The target is Luciferase-like domain-containing protein.

Target sequence: MDSPGLPKPAQSKVPVLIGGQGATRTPRLAARYADEFNMPFASPEDSERQFGRVREAAEAIGRKGDDLVYSNALVVCVGKDDAEVARRAAAIGREVAELKENGLAGSPAEVVEKIGRYAEAGASRLYLQMLDLNDLDHLELISSQVQAQLG

Starting minibinder: MEKYTVEYVNGELVVKDKDGNEMMAAAQLVSDDTVRVVVLTKKGVDIYDIPKKYAPYADRGYLTFRLKLN

Folding the sequences together gives this model.
């Protein structure tokens, strides 16, 4: 089997995504092989540190840190008030405090503000995960909030 | 689906309106042959059930929306 650092196919157009919270091996592998690094289910502060590790690992081998795309995966529970946020978190088996730290939970304004904190931490792409597939009102609320962020 | 085009580019879902604008969207396999496409718009949420052949990489997982940041 190939040595560490599997070579990219010369003719490939498929981007390589590597992700994880590990402090040493994952940043080195991402710096060597990845087109995108994903920090899953983590705070903006932890994400900034991890993105920094990947950038440092890339620079150490002569690659520009900005050559990679940096992204997060985040579970989302938005509500008009605290009760609605709590109900949505409970419906997917999650704690509001955990989602406020490592996800996107709160009022529309609080979620928009936190999305900005991920951008400031270095993310250029977020993967927003909706775990309750029957909650159409939640999708409507996110639709109005997300459109404001896009435009 | 007459309102949107649906395709996969580099393994990622790309949904565009008639004018070519990329929409914030997700796709989920809801039966063996049917994919539900959810499109988030400023006017609300559009939901379409389309044949799997038009969205062959959709799976039964939760909805994931890709948001690009400036």

All structures and effects on binding here are a prediction model's presumably reasonable guesses, not measurements.

Would the Asn10Ser + Thr41Ser + Arg66Tyr variant outcompete the starting design, our first incumbent? Binder Asn10 touches target Pro15, Thr41 has a backbone hydrogen bond with target Ser143, and Arg66 lies against target Tyr127, near the like-charged Arg125.

No, it is predicted to lose heavily. The new residues keep those contacts and remove the charge repulsion, so the contacts do not explain the loss.

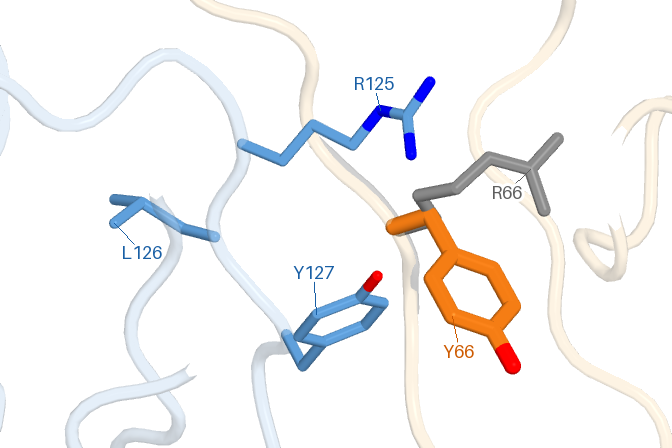
Arg66Tyr is shown with the old side chain gray, the new one orange, and target Arg125, Leu126 and Tyr127 blue. Here and below, any dashes link polar atoms that lie close in one sampled model; the text follows the consensus of the predictions, so the two can differ.

How does Met24Leu + Tyr62Met affect the thermodynamic favourability of binding? In the binder's loops, Met24 touches target Leu128, while Tyr62 hydrogen-bonds to target Gln129 and touches Leu131.

Predicted favourability goes up, making this the incumbent. Leu24 now meets target Gln147, and Met62 rests against target Gln129 and Leu131 without the hydrogen bond. That bond seems dispensable, though either swap could supply the gain.

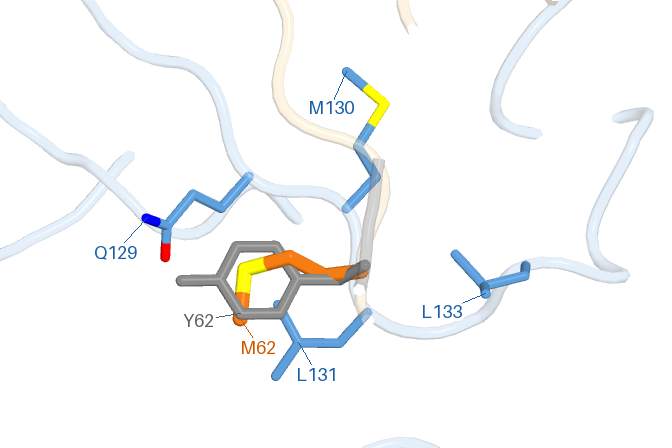
Tyr62Met appears beside target Gln129, Met130, Leu131 and Leu133.

What does Leu69Gly do to the interaction? Near the binder's end, Leu69 nestles among target Ala119, Ala123 and Leu126 and pairs its backbone with Ser124.

It greatly loosens the modelled interaction. Gly69 holds no steady contact, and the binder shifts position. Glycine probably removes a hydrophobic anchor and makes the tail more flexible.

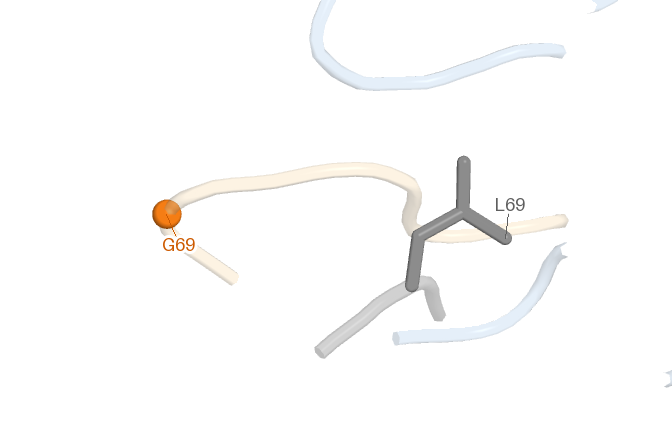
Leu69Gly is shown with the earlier binder overlaid on the variant's pose.

With Lys68Leu, would the complex be more or less stable? Lys68, on the binder's sixth strand, only grazes target Ser124.

About equally stable, by prediction, so Lys68 stays. Leu68 leans on target Arg125, apparently adding little.

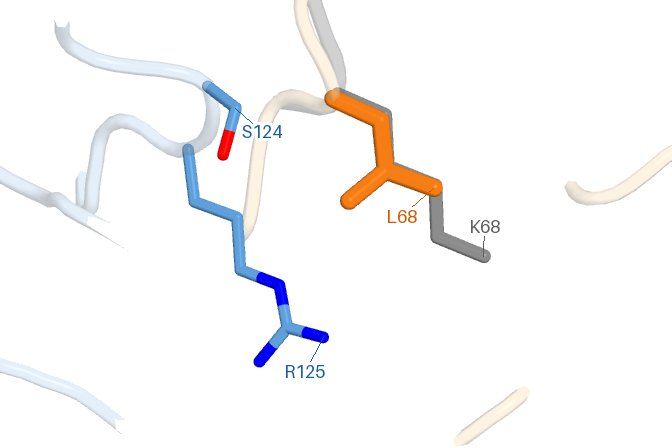
Lys68Leu appears with target Ser124 and Arg125.

Should Gln28Phe + Phe65Met go into affinity maturation? Binder Gln28 touches target Leu133. Phe65, on the sixth strand, pairs its backbone with target Leu128 and contacts Met130 and Leu139.

No, it severely undermines predicted binding. Phe28 still touches target Leu133, and Met65 keeps the pairing but loses target Leu139. Methionine may fill this hydrophobic space less well than a ring, although neither swap is tested alone.

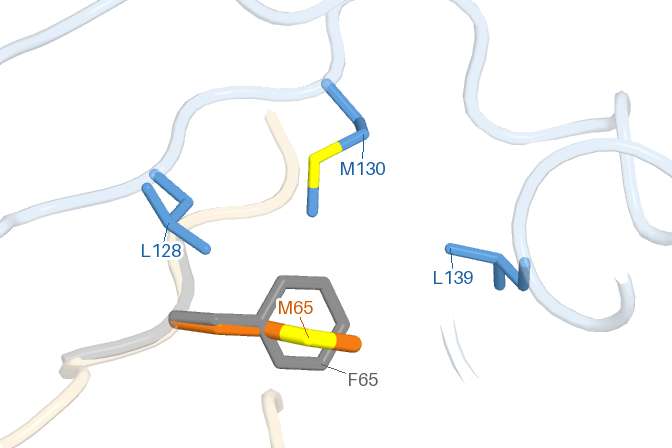
Phe65Met is drawn with target Leu128, Met130 and Leu139.

Would the Leu67Ile variant outcompete the incumbent? Leu67, also on the sixth strand, pairs its backbone with target Leu126 and sits among Ile115, Leu126, Leu128 and Leu150.

No, it is expected to lose. Ile67 keeps the pairing but gives up packing against target Ile115 and Leu126. Branching nearer the backbone probably suits this pocket less well.

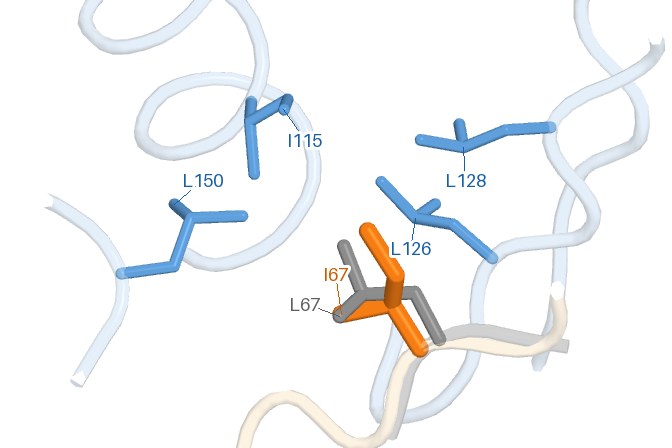
Leu67Ile is shown among target Ile115, Leu126, Leu128 and Leu150.

How does Val38Tyr affect the favourability of binding? Val38, on the binder's fourth strand, scarcely reaches Leu139 on a target helix.

Computed favourability rises, and this variant becomes the incumbent. Tyr38 packs against target Leu139, displacing binder Leu40 from that contact, while binder Ile47 gains target Leu136. The larger side chain likely bridges a gap to the helix.

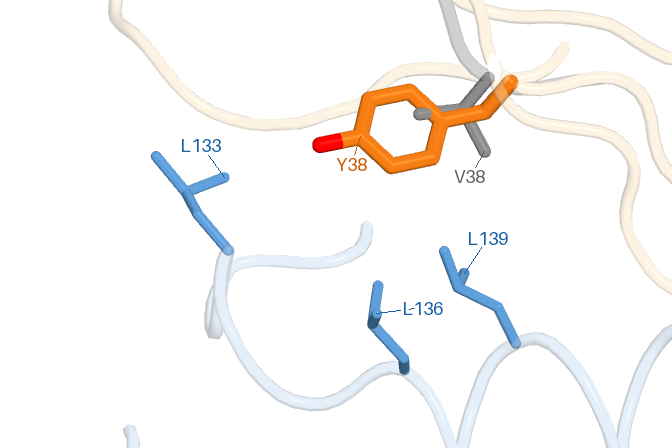
Val38Tyr appears with target Leu133, Leu136 and Leu139.

What does Thr64Ile do to the interaction? Thr64, on the binder's sixth strand, rests against target Tyr127.

Nothing notable: the predicted interaction holds, and Thr64 stays. Ile64 makes the same contact, suggesting that either branched side chain serves.

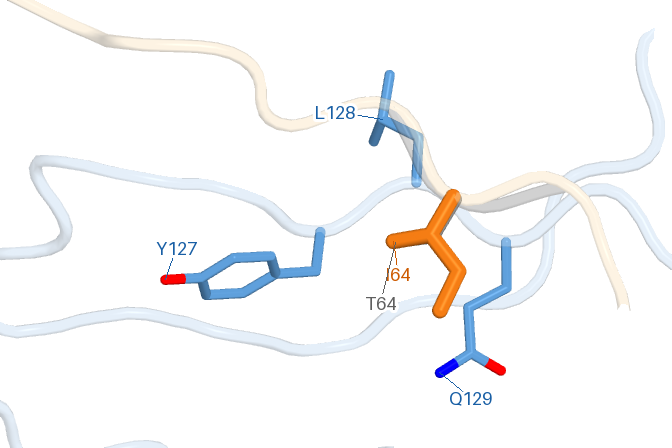
Thr64Ile is drawn beside target Tyr127, Leu128 and Gln129.

Would Leu69Ile make the complex more or less stable? Binder Leu69 occupies the patch formed by target Ala119, Ala123, Ser124 and Leu126.

The modelled complex is about equally stable, so the incumbent remains. Ile69 preserves these contacts and the backbone pairing. Unlike glycine, it presumably supplies enough hydrophobic bulk.

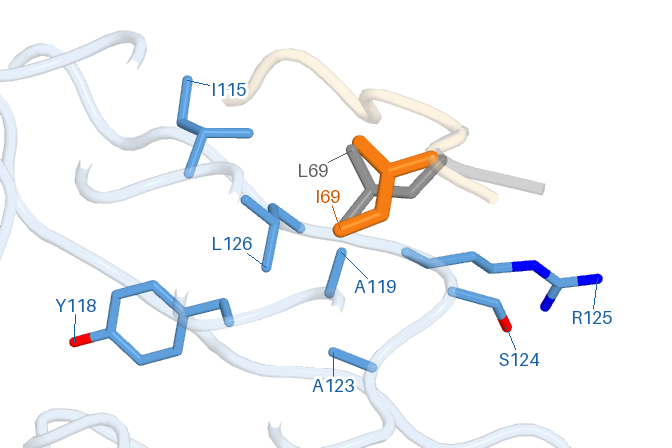
Leu69Ile is shown with target residues including Ala119, Ala123, Ser124 and Leu126.

Should Asp19Glu + Val45Tyr + Gly61Asn go into affinity maturation? In the binder's loops, Asp19 has no steady contact and Gly61 grazes target Leu133. Val45, on the fifth strand, touches target Leu139 and Glu140, with a backbone hydrogen bond to the latter.

Yes, it boosts predicted binding and becomes the incumbent. Tyr45 loses that bond but extends its packing to target Leu136. Glu19 still has no steady contact, and Asn61 only brushes the target. Binder Lys42 gains backbone hydrogen bonds with target Ser143 and Gln147, while binder Phe65 loses target Met130. Broader coverage of the helix may explain the gain, but no single swap can be credited.

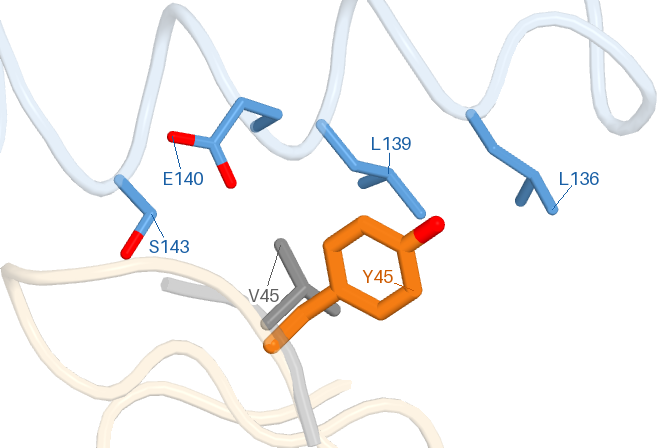
Val45Tyr appears with target Leu136, Leu139, Glu140 and Ser143.

Would the Phe65Lys variant outcompete the incumbent? Binder Phe65 pairs with target Leu128 and lays its ring against Leu139.

No, it is predicted to lose by a wide margin. Lys65 retains only the backbone pairing, the pose shifts, and binder Tyr38 also leaves target Leu139. A charge is probably costly on this hydrophobic surface.

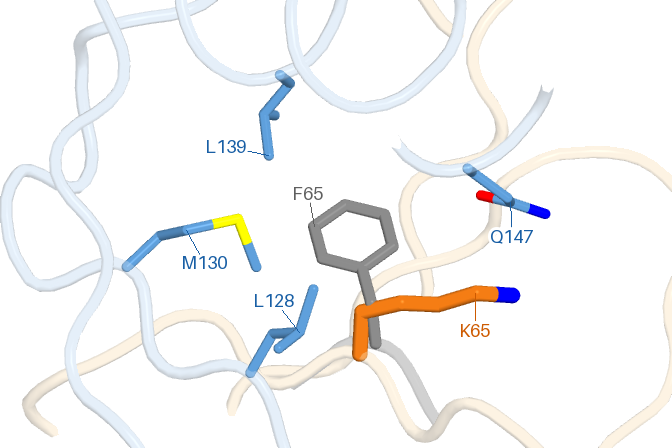
Phe65Lys is drawn with target Leu128, Met130, Leu139 and Gln147.

How does Tyr38Glu + Tyr45Lys affect the favourability of binding? Both binder tyrosines cover target Leu139, and Tyr45 also meets target Leu136 and Glu140.

Predicted favourability falls sharply. The binder cannot be placed with confidence, so its new contacts are unknown. Replacing rings with charges plausibly spoils the packing over these leucines.

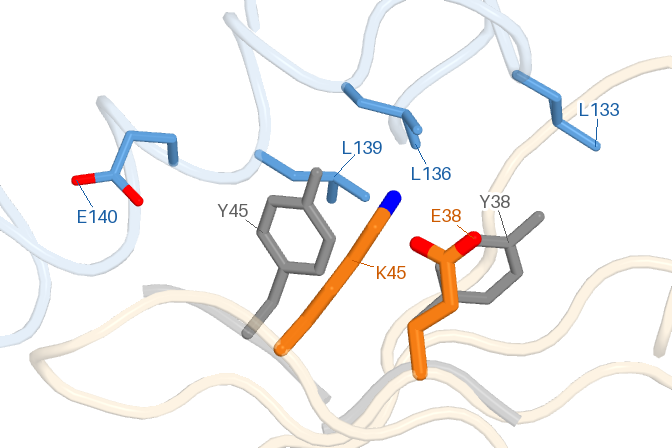
Tyr38Glu + Tyr45Lys is overlaid on the incumbent's pose beside target Leu133, Leu136, Leu139 and Glu140.

What does Arg60Val do to the interaction? Arg60, in a binder loop, only skims target Leu133.

It loosens the computed interaction greatly. Val60 skims the same residue, while binder Leu40 and Lys42 lose backbone hydrogen bonds with target Gln147. The local contacts do not explain so large an effect.

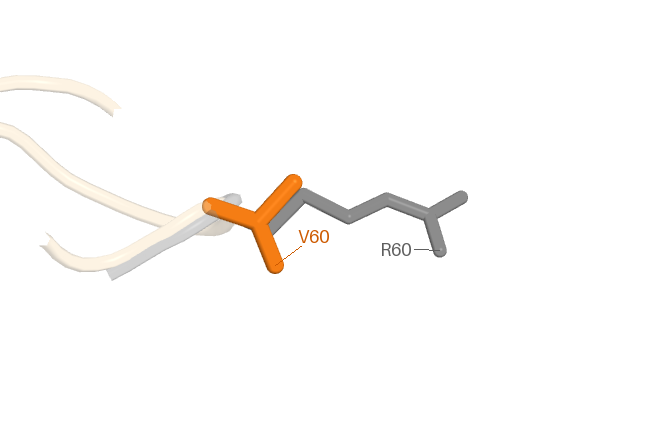
Arg60Val is shown with no target residue near enough to draw.

With Leu40Ile + Leu67Met, would the complex be more or less stable? Binder Leu40 touches target Ser143 and has a backbone hydrogen bond with Gln147. Binder Leu67 fills the pocket of target Ile115, Leu126, Leu128 and Leu150.

Less stable, by prediction. Met67 loses packing against target Ile115 and Leu126, as isoleucine does, and binder Ile40 and Lys42 lose their backbone bonds to the helix. Either swap could be responsible.

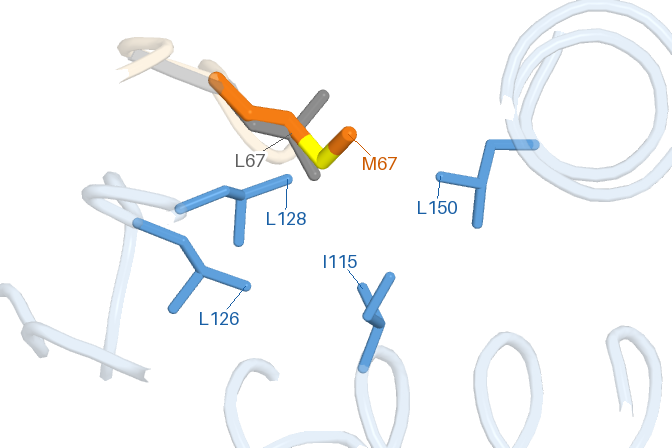
Leu67Met appears among target Ile115, Leu126, Leu128 and Leu150.

Should Lys43Phe go into affinity maturation? Lys43, in a binder loop, lightly touches target Glu140, Ser143 and Ser144.

No, it is expected to undermine binding. Phe43 only brushes target Glu140, and binder Thr41 and Lys42 lose their backbone bonds to the helix. The ring may unsettle the loop on this polar surface.

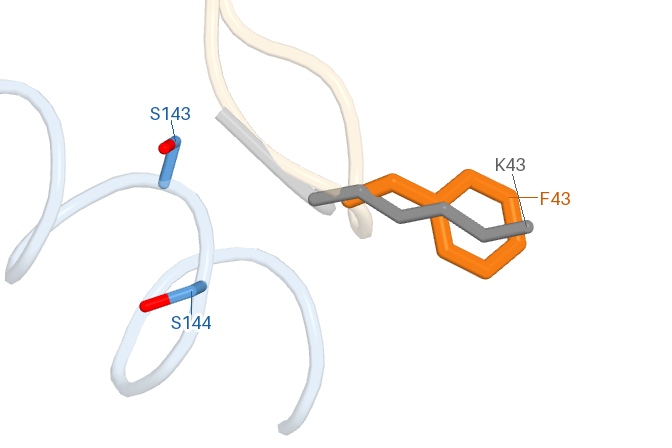
Lys43Phe is drawn beside target Ser143 and Ser144.

Would the Tyr38Phe variant outcompete the incumbent? Binder Tyr38 lies against target Leu139.

Plausibly not: they are predicted to be evenly matched, and Tyr38 stays. Phe38 keeps the contact, suggesting that the ring matters more than the hydroxyl.

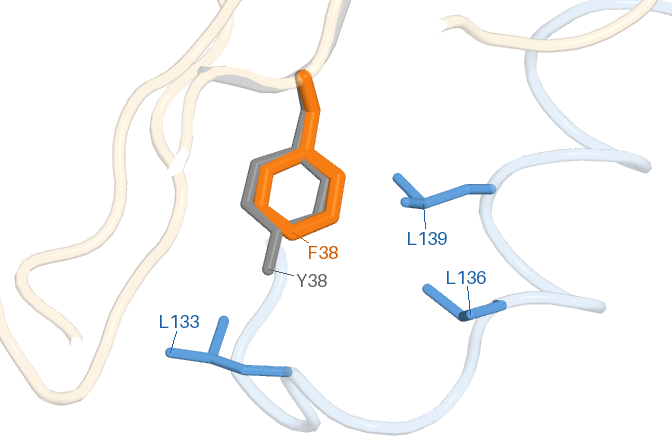
Tyr38Phe appears with target Leu133, Leu136 and Leu139.

How does Leu63Phe + Arg66Tyr + Leu67Trp affect the favourability of binding? Along the binder's sixth strand, Leu63 touches target Met130 and Leu133, Arg66 meets target Tyr127, and Leu67 reaches into the pocket by target Ile115.

Computed favourability drops steeply. Phe63 keeps its contacts and Tyr66 hydrogen-bonds to target Arg125, but Trp67 trades packing against target Ile115 and Leu126 for Ile142, Val146 and Gln147 as the binder shifts. Tryptophan may be too bulky, though the swaps cannot be separated.

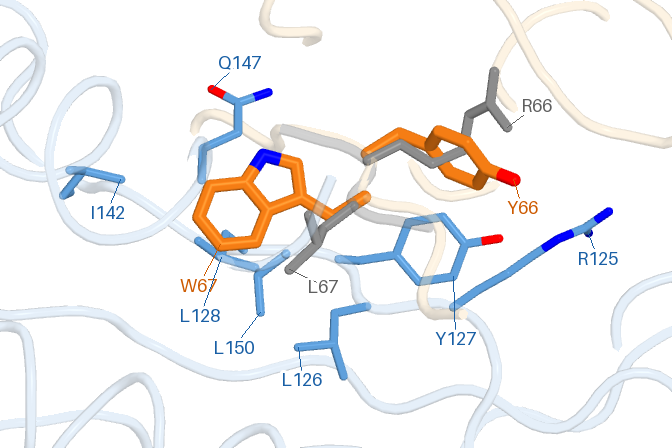
Arg66Tyr + Leu67Trp is shown with target residues including Arg125, Tyr127, Ile142 and Leu150.

The best design carries Asp19Glu + Met24Leu + Val38Tyr + Val45Tyr + Gly61Asn + Tyr62Met. Its interface is confidently modelled, and it is predicted to bind far better than the start.

Final sequence: MEKYTVEYVNGELVVKDKEGNEMLAAAQLVSDDTVRVYVLTKKGYDIYDIPKKYAPYADRNMLTFRLKLN

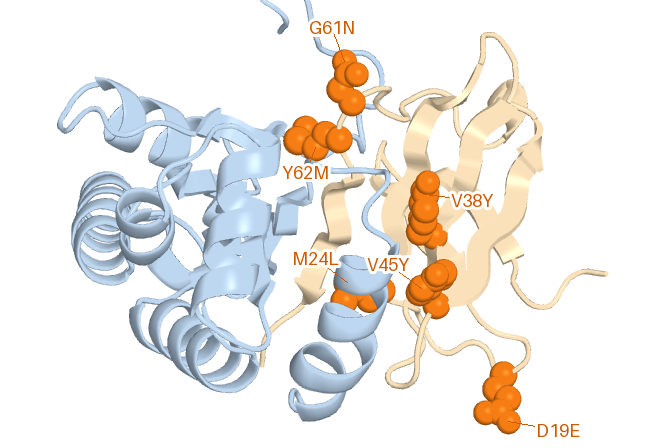
The final complex shows the target pale blue, the binder pale orange, and side chains changed from the start as orange spheres.

The predictions favour a binder whose residues 63, 65, 67 and 69 pair their backbones with target Met130, Leu128, Leu126 and Ser124. Their side chains are best kept hydrophobic, with phenylalanine at 65, leucine at 67, and leucine or isoleucine at 69. Over the target helix bearing Leu136 and Leu139, they favour an aromatic ring at binder position 38 and possibly at 45. Binder residues 40 to 44 should keep their backbone hydrogen bonds around target Ser143 and Gln147.

They disfavour lysine at binder position 65, isoleucine at 67, glycine at 69, and charges at 38 and 45 together. Tyrosine at 66 is suspect, though never tested alone. Binder Lys43 and Arg60 are also worth keeping, since replacing them lowers predicted binding despite their slight contact with the target.